# Mutating a minibinder against a secreted gammaproteobacterial protein

The target is a secreted protein from Gammaproteobacteria, or possibly one domain of it.

Target sequence: MPGARQRRLIRRPPDSTARMRHHRCMPVSRSSVLRSVSLLVASLWPALGAAQAPPASATAAATEEAAPAVTPGTGDAWVDQHLADMGSYAQRYPASFIDEVARYTGTPRAYVQALLQVHGWHAGDIYFACFWAQTVQLSCRDTVRAYSRDHRDGWEGVVTRLSVAPDNLYMRALRHAIVASYDRWERPITLDALLRRQLGDHAQRLEAARQASEAAEAAAQAGL

Starting minibinder: MSEEERLRRLFRRFYRRYRRLRRRYGGGFDYWYFYRRLAKLYRLFFRQGLEEEFLRLYRRFFA

Backbone model:
Amino acid sequence: MPGARQRRLIRRPPDSTARMRHHRCMPVSRSSVLRSVSLLVASLWPALGAAQAPPASATAAATEEAAPAVTPGTGDAWVDQHLADMGSYAQRYPASFIDEVARYTGTPRAYVQALLQVHGWHAGDIYFACFWAQTVQLSCRDTVRAYSRDHRDGWEGVVTRLSVAPDNLYMRALRHAIVASYDRWERPITLDALLRRQLGDHAQRLEAARQASEAAEAAAQAGL
Amino acid sequence: MSEEERLRRLFRRFYRRYRRLRRRYGGGFDYWYFYRRLAKLYRLFFRQGLEEEFLRLYRRFFA
């Protein structure tokens, strides 16, 4: 908590993207996780009603260990849960977390590292700030500054001040970013009903991809 | 051609590309990239005062 409060706010839009090239923008997300698609026609509204299911073992640890996790307040319970869970991942594997955010958002690694290890930001807040910024073409730094200025209403409040996308398109993007990051970390993830429709047999496809990668590496070592 | 008509054509072109890539990649379709691009298209409509038209097209094609 203490390191999450930072300095000044800057509200400059990032440099605009270059020209729209229809086919060239795909290579960045070449993660070999290939997914079956159910219908992209996900109703934007109904599926989130179960978001309040607590992970909740309000278990007997009623002391320091049970201290409440930081609640990101994104308005999406599945996202909030996984942003909170990222704290545990980054505590154990800080370099891997820093590399993931820097690589897939184009944010300088040193900046991500400073947020996590010098300024004490929760990993989930760093992740949200940088990945969400990608969807609205702001820099991670601009989003960090906006959060530092005022996050009394959580990330939802920050997004409302900065966003022009009222139908949750950026939250859908973020959900898929989270799944992809967890896949690369080999960290277990449970998909909700919307993600299951879009990603089909996600676990089976992950296992098949892992087996194929192992087979290709074995073949390379054997000189085939 | 009006800006509204241009943006509608851009939306339809975006949708056709989406269908081709979804057929090609199936469950491996890159939804992270796709939703980021869709959000960018939304902002083009929004800046022209055409938010409701975007939402109408989105519901029609992606409902």
């Amino acid at each position: 908590m203490p390191g999450a409060r930072q300095r000044r706010l800057i509200r400059r839009p990032p440099d605009s993207t270059a020209r729209m090239r229809h086919h060239r923008c795909m290579p960045v997300s070449r993660s070999s996780v290939l997914r079956s698609v159910s219908l992209l026609v996900a109703s934007l509204w109904p599926a989130l009603g179960a978001a309040q299911a607590p992970p909740a073992s309000a278990t007997a640890a009623a002391t320091e260990e049970a201290a409440p996790a930081v609640t990101p307040g994104t308005g999406d319970a599945w996202v909030d849960q996984h942003l909170a869970d990222m704290g545990s991942y980054a505590q154990r594997y800080p370099a891997s977390f820093i590399d993931e955010v820097a690589r897939y958002t184009g944010t300088p690694r040193a900046y991500v590292q400073a947020l996590l290890q010098v300024h004490g930001w929760h990993a989930g807040d760093i992740y949200f700030a940088c990945f969400w910024a990608q969807t609205v073409q702001l820099s991670c730094r601009d989003t960090v500054r906006a959060y530092s200025r005022d996050h009394r209403d959580g990330w939802e409040g920050v997004v409302t001040r900065l966003s022009v996308a009222p139908d949750n398109l950026y939250m859908r993007a973020l959900r898929h970013a989270i799944v992809a990051s967890y896949d690369r970390w080999e960290r277990p993830i449970t998909l909700d009903a919307l993600l299951r429709r879009q990603l089909g047999d996600h676990a089976q496809r992950l296992e098949a991809a892992r087996q194929a990668s192992e087979a290709a590496e074995a073949a390379a070592q054997a000189g085939l | 051609m009006s800006e509204e008509e241009r943006l509608r054509r851009l939306f339809r072109r975006f949708y056709r590309r989406y269908r081709r890539l979804r057929r090609r990649y199936g469950g491996g379709f890159d939804y992270w990239y796709f939703y980021r691009r869709l959000a960018k298209l939304y902002r083009l409509f929004f800046r022209q005062g055409l938010e409701e038209e975007f939402l109408r097209l989105y519901r029609r094609f992606f409902a």

All structures here, and every gain, loss or lack of change in binding, are computed estimates rather than measurements.

## Around the target's Arg172

The binder's Tyr58, in helix 3, only grazes the target's Arg172. With Tyr58 to Phe, is the binder predicted to hold on as well as the starting design? No, it holds on less well, and the mutation is dropped. The binder shifts, bringing Phe58 against the target's Leu169. The missing hydroxyl may matter, but the contacts do not explain the loss.

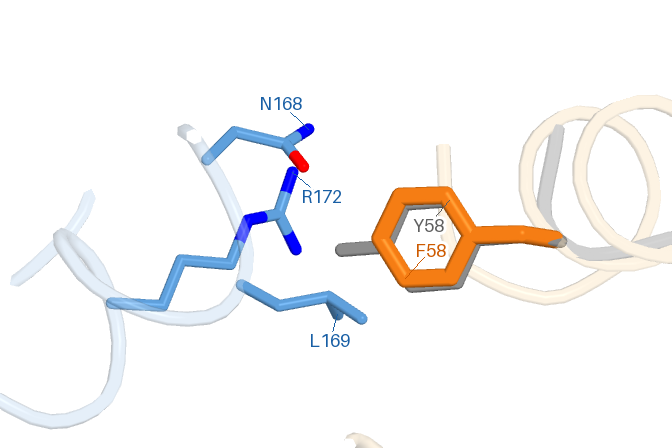
Tyr58 to Phe near the target's Asn168, Leu169 and Arg172, with the old side chain gray, the new one orange and target residues blue. These views use one predicted model apiece and draw its polar contacts as dashes; the description keeps to bonds found in a majority of the models.

The binder's Tyr35, in helix 2, lies against the target's Arg172, Ala173 and His176 and hydrogen-bonds to its Gln198. How does Tyr35 to Glu affect the predicted thermodynamic favourability of binding? It falls steeply, and the starting design stays. No reliable bound arrangement emerges. A smaller, charged side chain probably cannot replace the ring's broad contact, even with an arginine nearby.

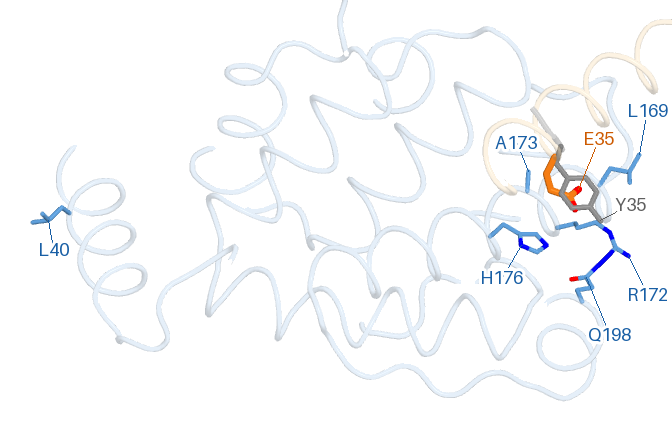
Tyr35 to Glu, with the target's Arg172, Ala173, His176 and Gln198.

## The binder's loop and the helices that follow

The binder's Tyr25, in the loop before helix 2, has no lasting contact with the target. Would Tyr25 to Gly be expected to help or hurt? It helps greatly, and this becomes the best design so far. Gly25 merely brushes the target's Asp201, but the binder settles differently. Its Tyr18 and Arg22 now hydrogen-bond to the target's Gln198 and Arg197 backbone, respectively, and its Phe29 meets the target's Tyr104, while some contacts with the target's Gln134 and Thr135 go. Glycine may permit a turn that brings helix 1 within reach.

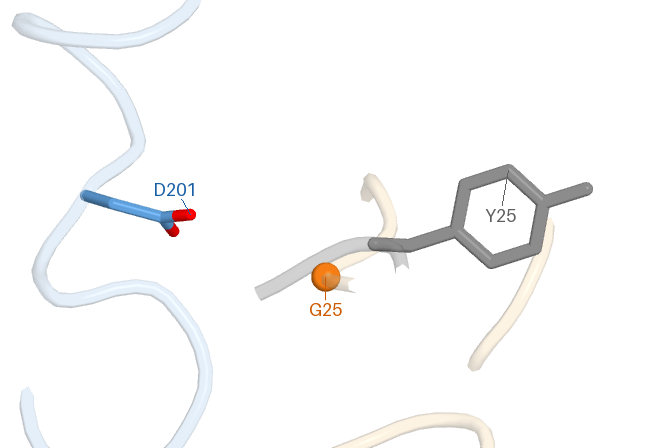
Tyr25 to Gly near the target's Asp201, with the old binder laid onto the new pose.

In the binder's helix 3, Glu51 and Phe62 lightly touch the target's Val164 and Arg172, respectively. Do Glu51 to Met and Phe62 to Leu together make a stronger predicted binder? No, it binds about as well, and neither is kept. Met51 finds no regular partner, and Leu62 hydrogen-bonds to the target's Arg172 through its backbone, which needs no particular side chain.

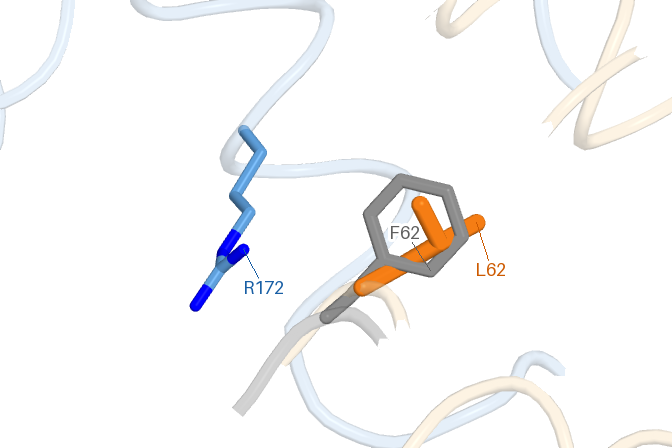
Phe62 to Leu beside the target's Arg172.

In helix 2, the binder's Gly28 skims the target's His176, Ala180 and Leu199, while its Tyr42 rests on the target's Val164 and Pro166. With Gly28 to Ser and Tyr42 to Phe, is the modelled hold as good as before? Yes, and even better, so both enter the best design so far. The binder shifts, and Ser28 hydrogen-bonds to the target's His176 and nestles against its Val179 and Ala180. Phe42 adds the target's Leu9 to its neighbours. Serine seems to fill a small gap and phenylalanine to suit a nonpolar patch, but the credit cannot be divided.

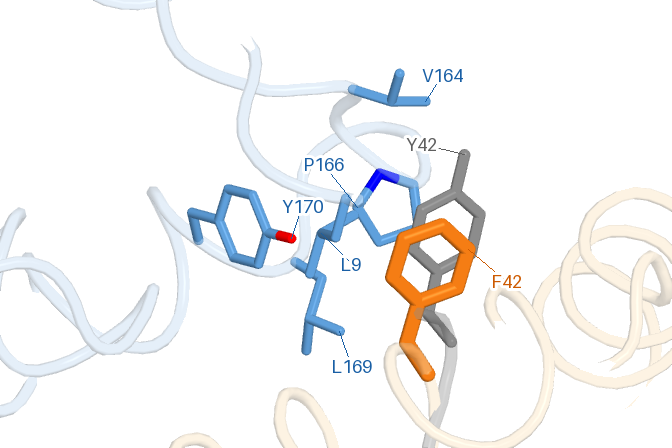
Tyr42 to Phe, with the target's Leu9, Val164, Pro166, Leu169 and Tyr170.

## The face around the target's His176 and Leu169

The binder's Tyr31 lies against the target's His176, Gln198 and Leu199 and hydrogen-bonds to that glutamine's backbone. Glu53, in the binder's helix 3, has no regular target partner. What do Tyr31 to Phe and Glu53 to Asp do to the computed favourability of binding? It drops sharply, and both are discarded. Phe31 keeps the same neighbours without the hydrogen bond, and Asp53 stays out of contact. The binder moves, pulling its Ser28 off the target's His176. The lost hydroxyl is a plausible cause, though aspartate may also weaken the helix.

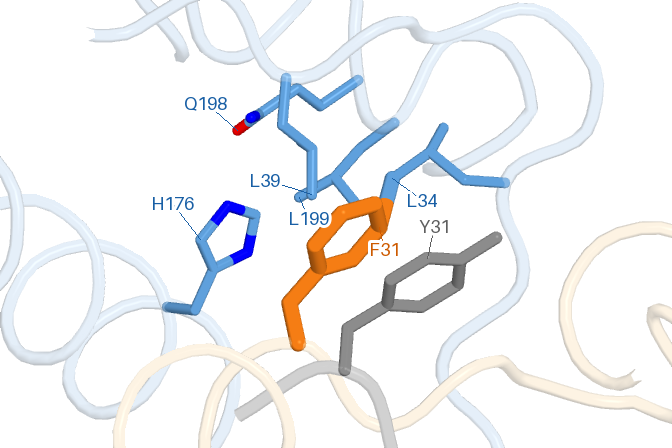
Tyr31 to Phe near the target's His176, Gln198 and Leu199, with the old binder laid onto the new pose.

In helix 2, the binder's Trp32 sits among the target's Tyr104, Phe131, Ala173, His176 and Ala177, and its Ala39 touches the target's Tyr170. Are Trp32 to Phe and Ala39 to Glu predicted to help or hurt? They hurt, and neither is kept. Phe32 loses the target's Tyr104 and His176 and meets its Gln134 and Thr135. Glu39 lies against the target's Thr135, Val136, Ala165 and Leu169, largely nonpolar surroundings for a charge. Either mutation could be responsible.

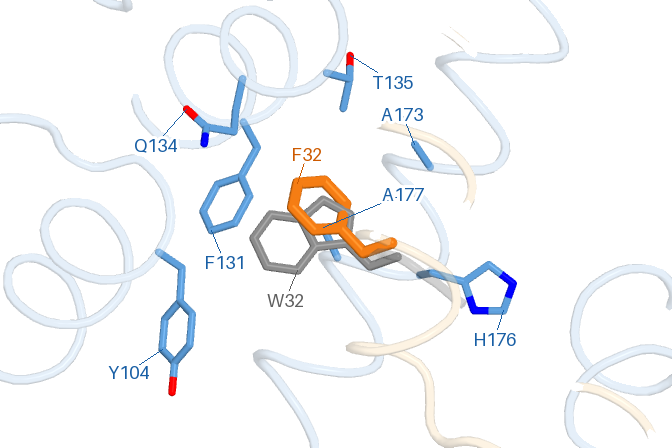
Trp32 to Phe, with the target's Tyr104, Phe131, Gln134, Thr135 and His176.

Does Trp32 to Phe alone, in that same target pocket, give a stronger predicted binder? No, it is weaker, so tryptophan stays. Phe32 keeps the target's Phe131, Ala173, His176 and Ala177 but misses its Tyr104. The larger indole ring probably spans the pocket better. This mutation suffices for a loss, which leaves the effect of glutamate at binder position 39 unsettled.

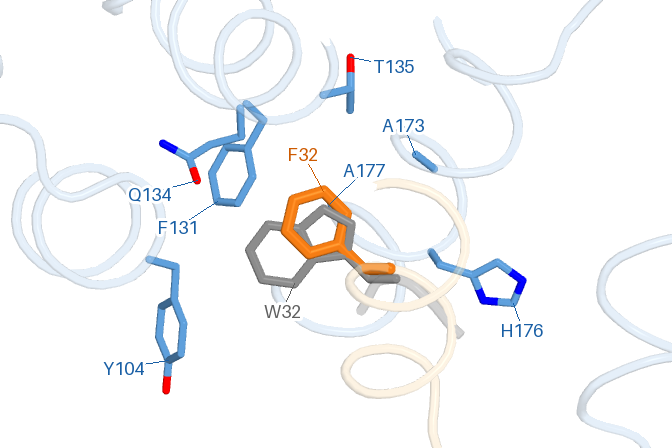
Trp32 to Phe alone, with the target's Tyr104, Phe131, Ala173, His176 and Ala177.

The binder's Leu38, in helix 2, touches the target's Leu169, and its Leu55, in helix 3, touches the target's Pro166. With Leu38 to Thr and Leu55 to Ile, is the binder expected to hold on as well? No, less well, and both leucines stay. The new residues keep those partners, but the binder's Tyr58 loses a hydrogen bond to the target's Asn168. Both replacements branch close to the backbone, which may disturb how the helices fit together.

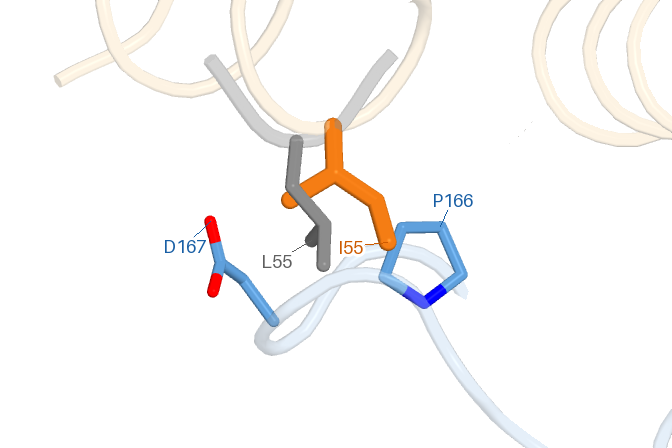
Leu55 to Ile beside the target's Pro166 and Asp167.

The binder's Phe29, early in helix 2, leans on the target's Tyr104. How does predicted binding favourability respond to Phe29 to Gln? It is essentially unaffected, and the mutation is not adopted. Gln29 trades the ring contact for a hydrogen bond to the target's Arg184, suggesting that this spot accepts either kind of interaction.

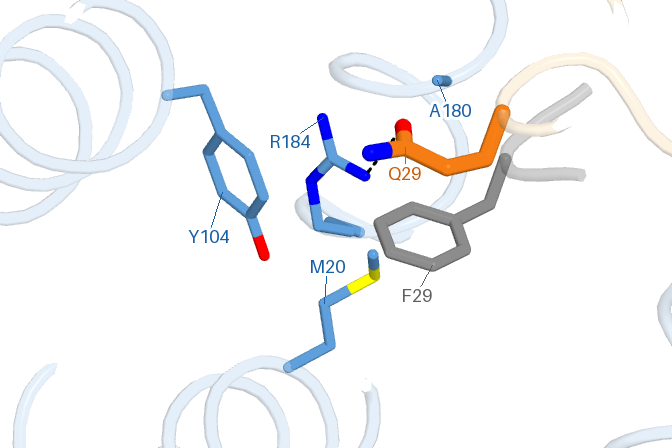
Phe29 to Gln, with the target's Tyr104, Ala180 and Arg184.

The binder's Tyr31 hydrogen-bonds to the target's Gln198 backbone, while Gln48, late in the binder's helix 2, makes no consistent contact. Would Tyr31 to Phe with Gln48 to Glu help or hurt the modelled interaction? They hurt, and both are set aside. Phe31 keeps the target's His176 and Leu199 but loses its Gln198, and Glu48 finds no partner. Both rounds with Phe31 point to the hydroxyl, although neither isolates it.

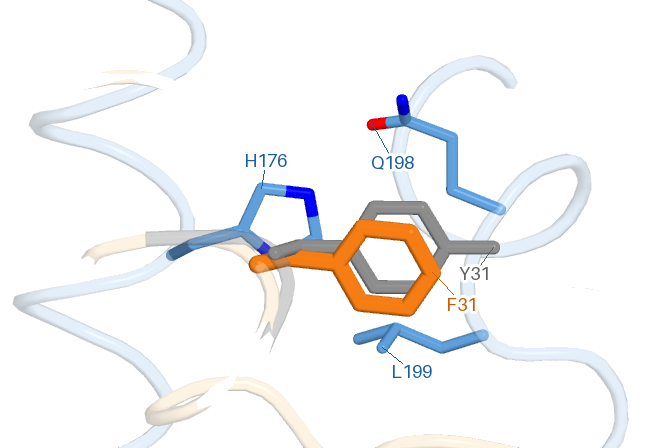
Tyr31 to Phe, with the target's His176, Gln198 and Leu199.

## The target's Leu9 and Val164 patch and the interface edges

The binder's Phe42 rests against the target's Leu9, Val164 and Pro166. Is the Phe42 to His variant predicted to bind more strongly? No, more weakly, and it is dropped. His42 keeps the target's Pro166 and hydrogen-bonds to its Val164 backbone, but it loses the target's Leu9, as do the binder's Arg43 and Phe46. A polar bond apparently cannot repay the lost nonpolar contact.

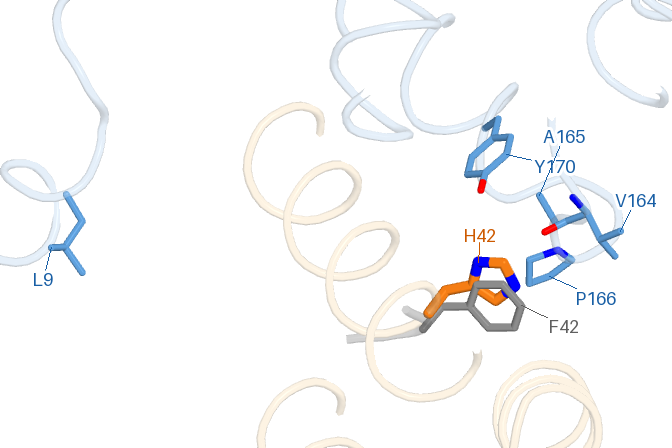
Phe42 to His, with the target's Leu9, Val164 and Pro166.

In the best design so far, the binder's Phe62 hydrogen-bonds through its backbone to the target's Arg172. With Phe62 to Glu, is the predicted hold as good? No, it is poorer, so phenylalanine stays. Glu62 forms a salt bridge with that arginine, so the contacts alone do not explain the loss. Since leucine was tolerated in an earlier paired mutation, this position may prefer a nonpolar side chain.

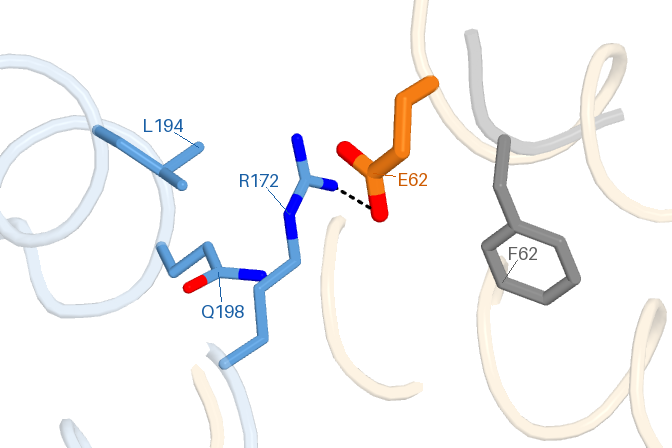
Phe62 to Glu near the target's Arg172, with the old binder laid onto the new pose.

The binder's Tyr18, in helix 1, hydrogen-bonds to the target's Gln198, and its Phe46, in helix 2, covers the target's Arg7, Arg8, Leu9 and Val164. How do Tyr18 to Lys and Phe46 to Met affect computed binding favourability? It goes down, and neither is carried forward. Lys18 only brushes the target's Gln198, and Met46 makes no lasting contact. These flexible chains seem poor substitutes for the rings, though their separate costs are unknown.

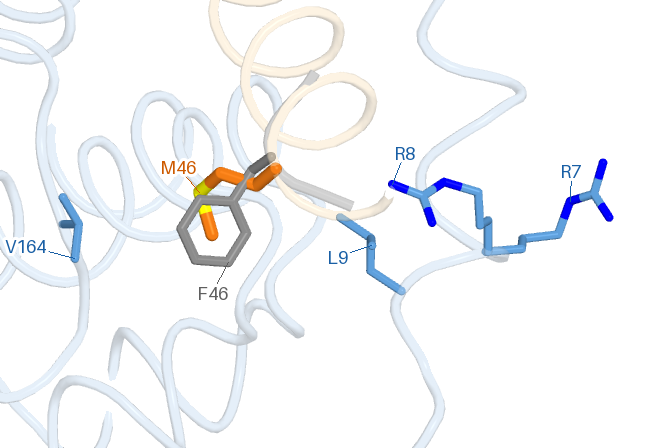
Phe46 to Met, with the target's Arg7, Arg8, Leu9 and Val164.

Would Phe42 to Met, replacing the binder's ring against the target's Leu9, Val164 and Pro166, be expected to help or hurt? It hurts, and Phe42 remains. Met42 touches only the target's Pro166, and the binder's Arg43 and Phe46 again lose the target's Leu9. Taken with the histidine result, this suggests that the patch needs a side chain that is both flat and nonpolar.

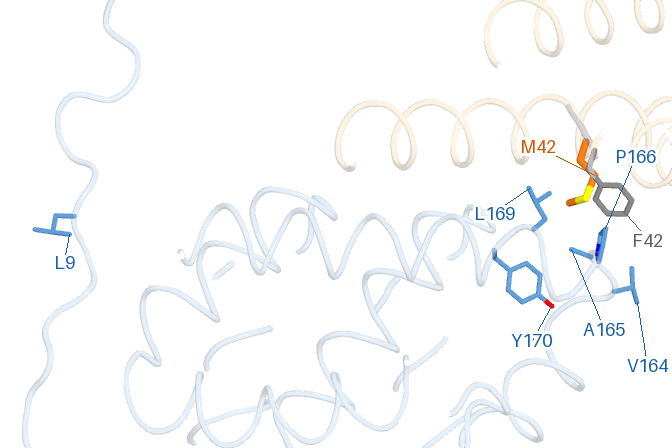
Phe42 to Met, with the target's Leu9, Val164 and Pro166.

The binder's Tyr31 contacts the target's His176, Gln198 and Leu199, and its Arg36, also in helix 2, lies along the target's Gln134. Do Tyr31 to Gly and Arg36 to Lys make a stronger predicted binder? No, a weaker one, and both are discarded. Gly31 just grazes the target's His176, and Lys36 its Gln134. The binder shifts, and its Tyr18 and Ser28 lose their hydrogen bonds. Removing the tyrosine probably leaves a gap, but lysine may contribute too.

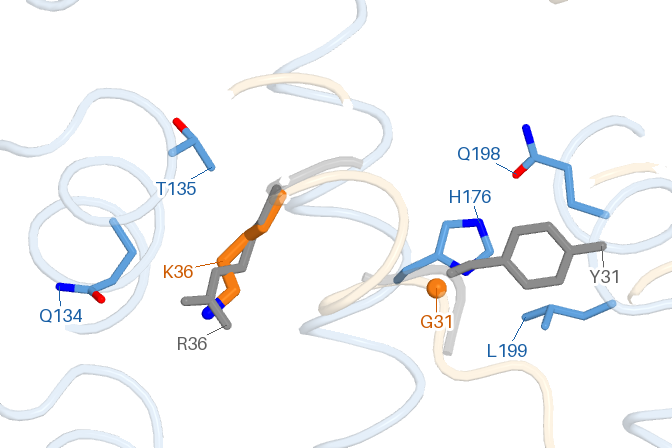
Tyr31 to Gly and Arg36 to Lys, with the target's Gln134, His176, Gln198 and Leu199.

The binder's Tyr18 hydrogen-bonds to the target's Gln198. With Tyr18 to Trp alone, is the binder predicted to hold on as well? No, less well, so tyrosine stays. Trp18 makes only glancing contact with that glutamine. As lysine also missed the bond, a well-placed hydroxyl seems to matter more here than bulk.

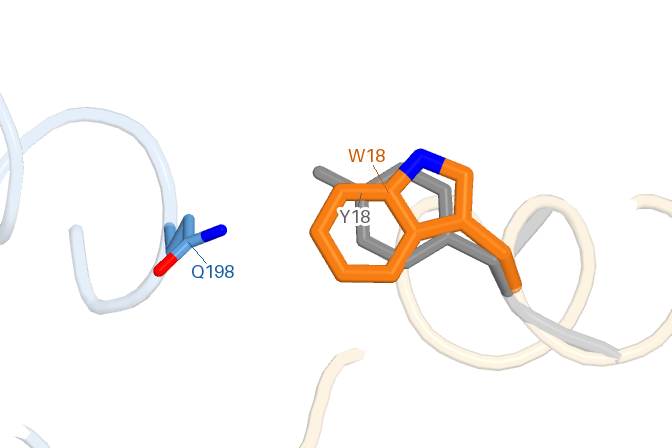
Tyr18 to Trp near the target's Gln198, with the old binder laid onto the new pose.

The binder's Leu38 touches the target's Leu169. What does Leu38 to Phe do to the predicted favourability of binding? It falls a long way, and the mutation is dropped. Phe38 still meets the target's Leu169, but the binder is displaced: its Ser28 loses the hydrogen bond to the target's His176, and its Phe42 and Arg43 leave the target's Leu9. The ring is probably too bulky for a space that leucine fits.

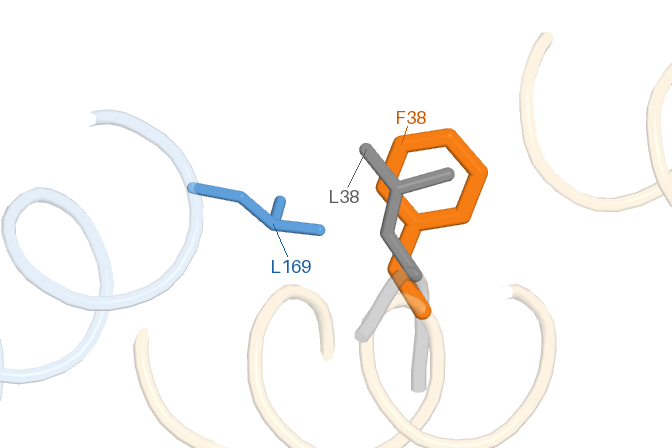
Leu38 to Phe beside the target's Leu169.

## What the target wants from a binder

The best design overall carries Tyr25 to Gly, Gly28 to Ser and Tyr42 to Phe. It is predicted to bind far better than the starting design, with a confidently modelled interface.

Final minibinder: MSEEERLRRLFRRFYRRYRRLRRRGGGSFDYWYFYRRLAKLFRLFFRQGLEEEFLRLYRRFFA

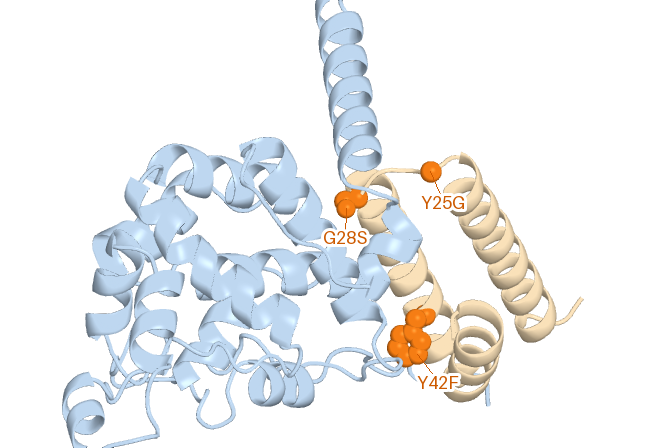
The final complex, with the target pale blue, the binder pale orange and side chains that differ from the start as orange spheres.

The predictions favor an interface carried by aromatic side chains on the binder's helix 2. Tyr35 lies across the target's Arg172, Ala173 and His176, and Trp32 spans the pocket containing the target's Tyr104 and Phe131. The binder's Tyr18, Tyr31 and Tyr35 all hydrogen-bond to the target's Gln198. The target's Leu9 and Val164 patch appears to want nonpolar rings, supplied by the binder's Phe42 and Phe46. The evidence for binder positions 31 and 46 comes only from paired mutations.

Elsewhere on the binder, the predictions favor glycine at 25, a small hydrogen-bonding serine at 28 (tested only alongside Phe42), leucine at 38 and probably tyrosine at 58. Position 29 accepts phenylalanine or glutamine. They argue against glutamate at 35 or 62, a smaller ring at 32, a larger side chain at 38, tryptophan at 18, and histidine or methionine at 42. A new hydrogen bond or salt bridge is not expected to help if it costs a well-fitted nonpolar side chain.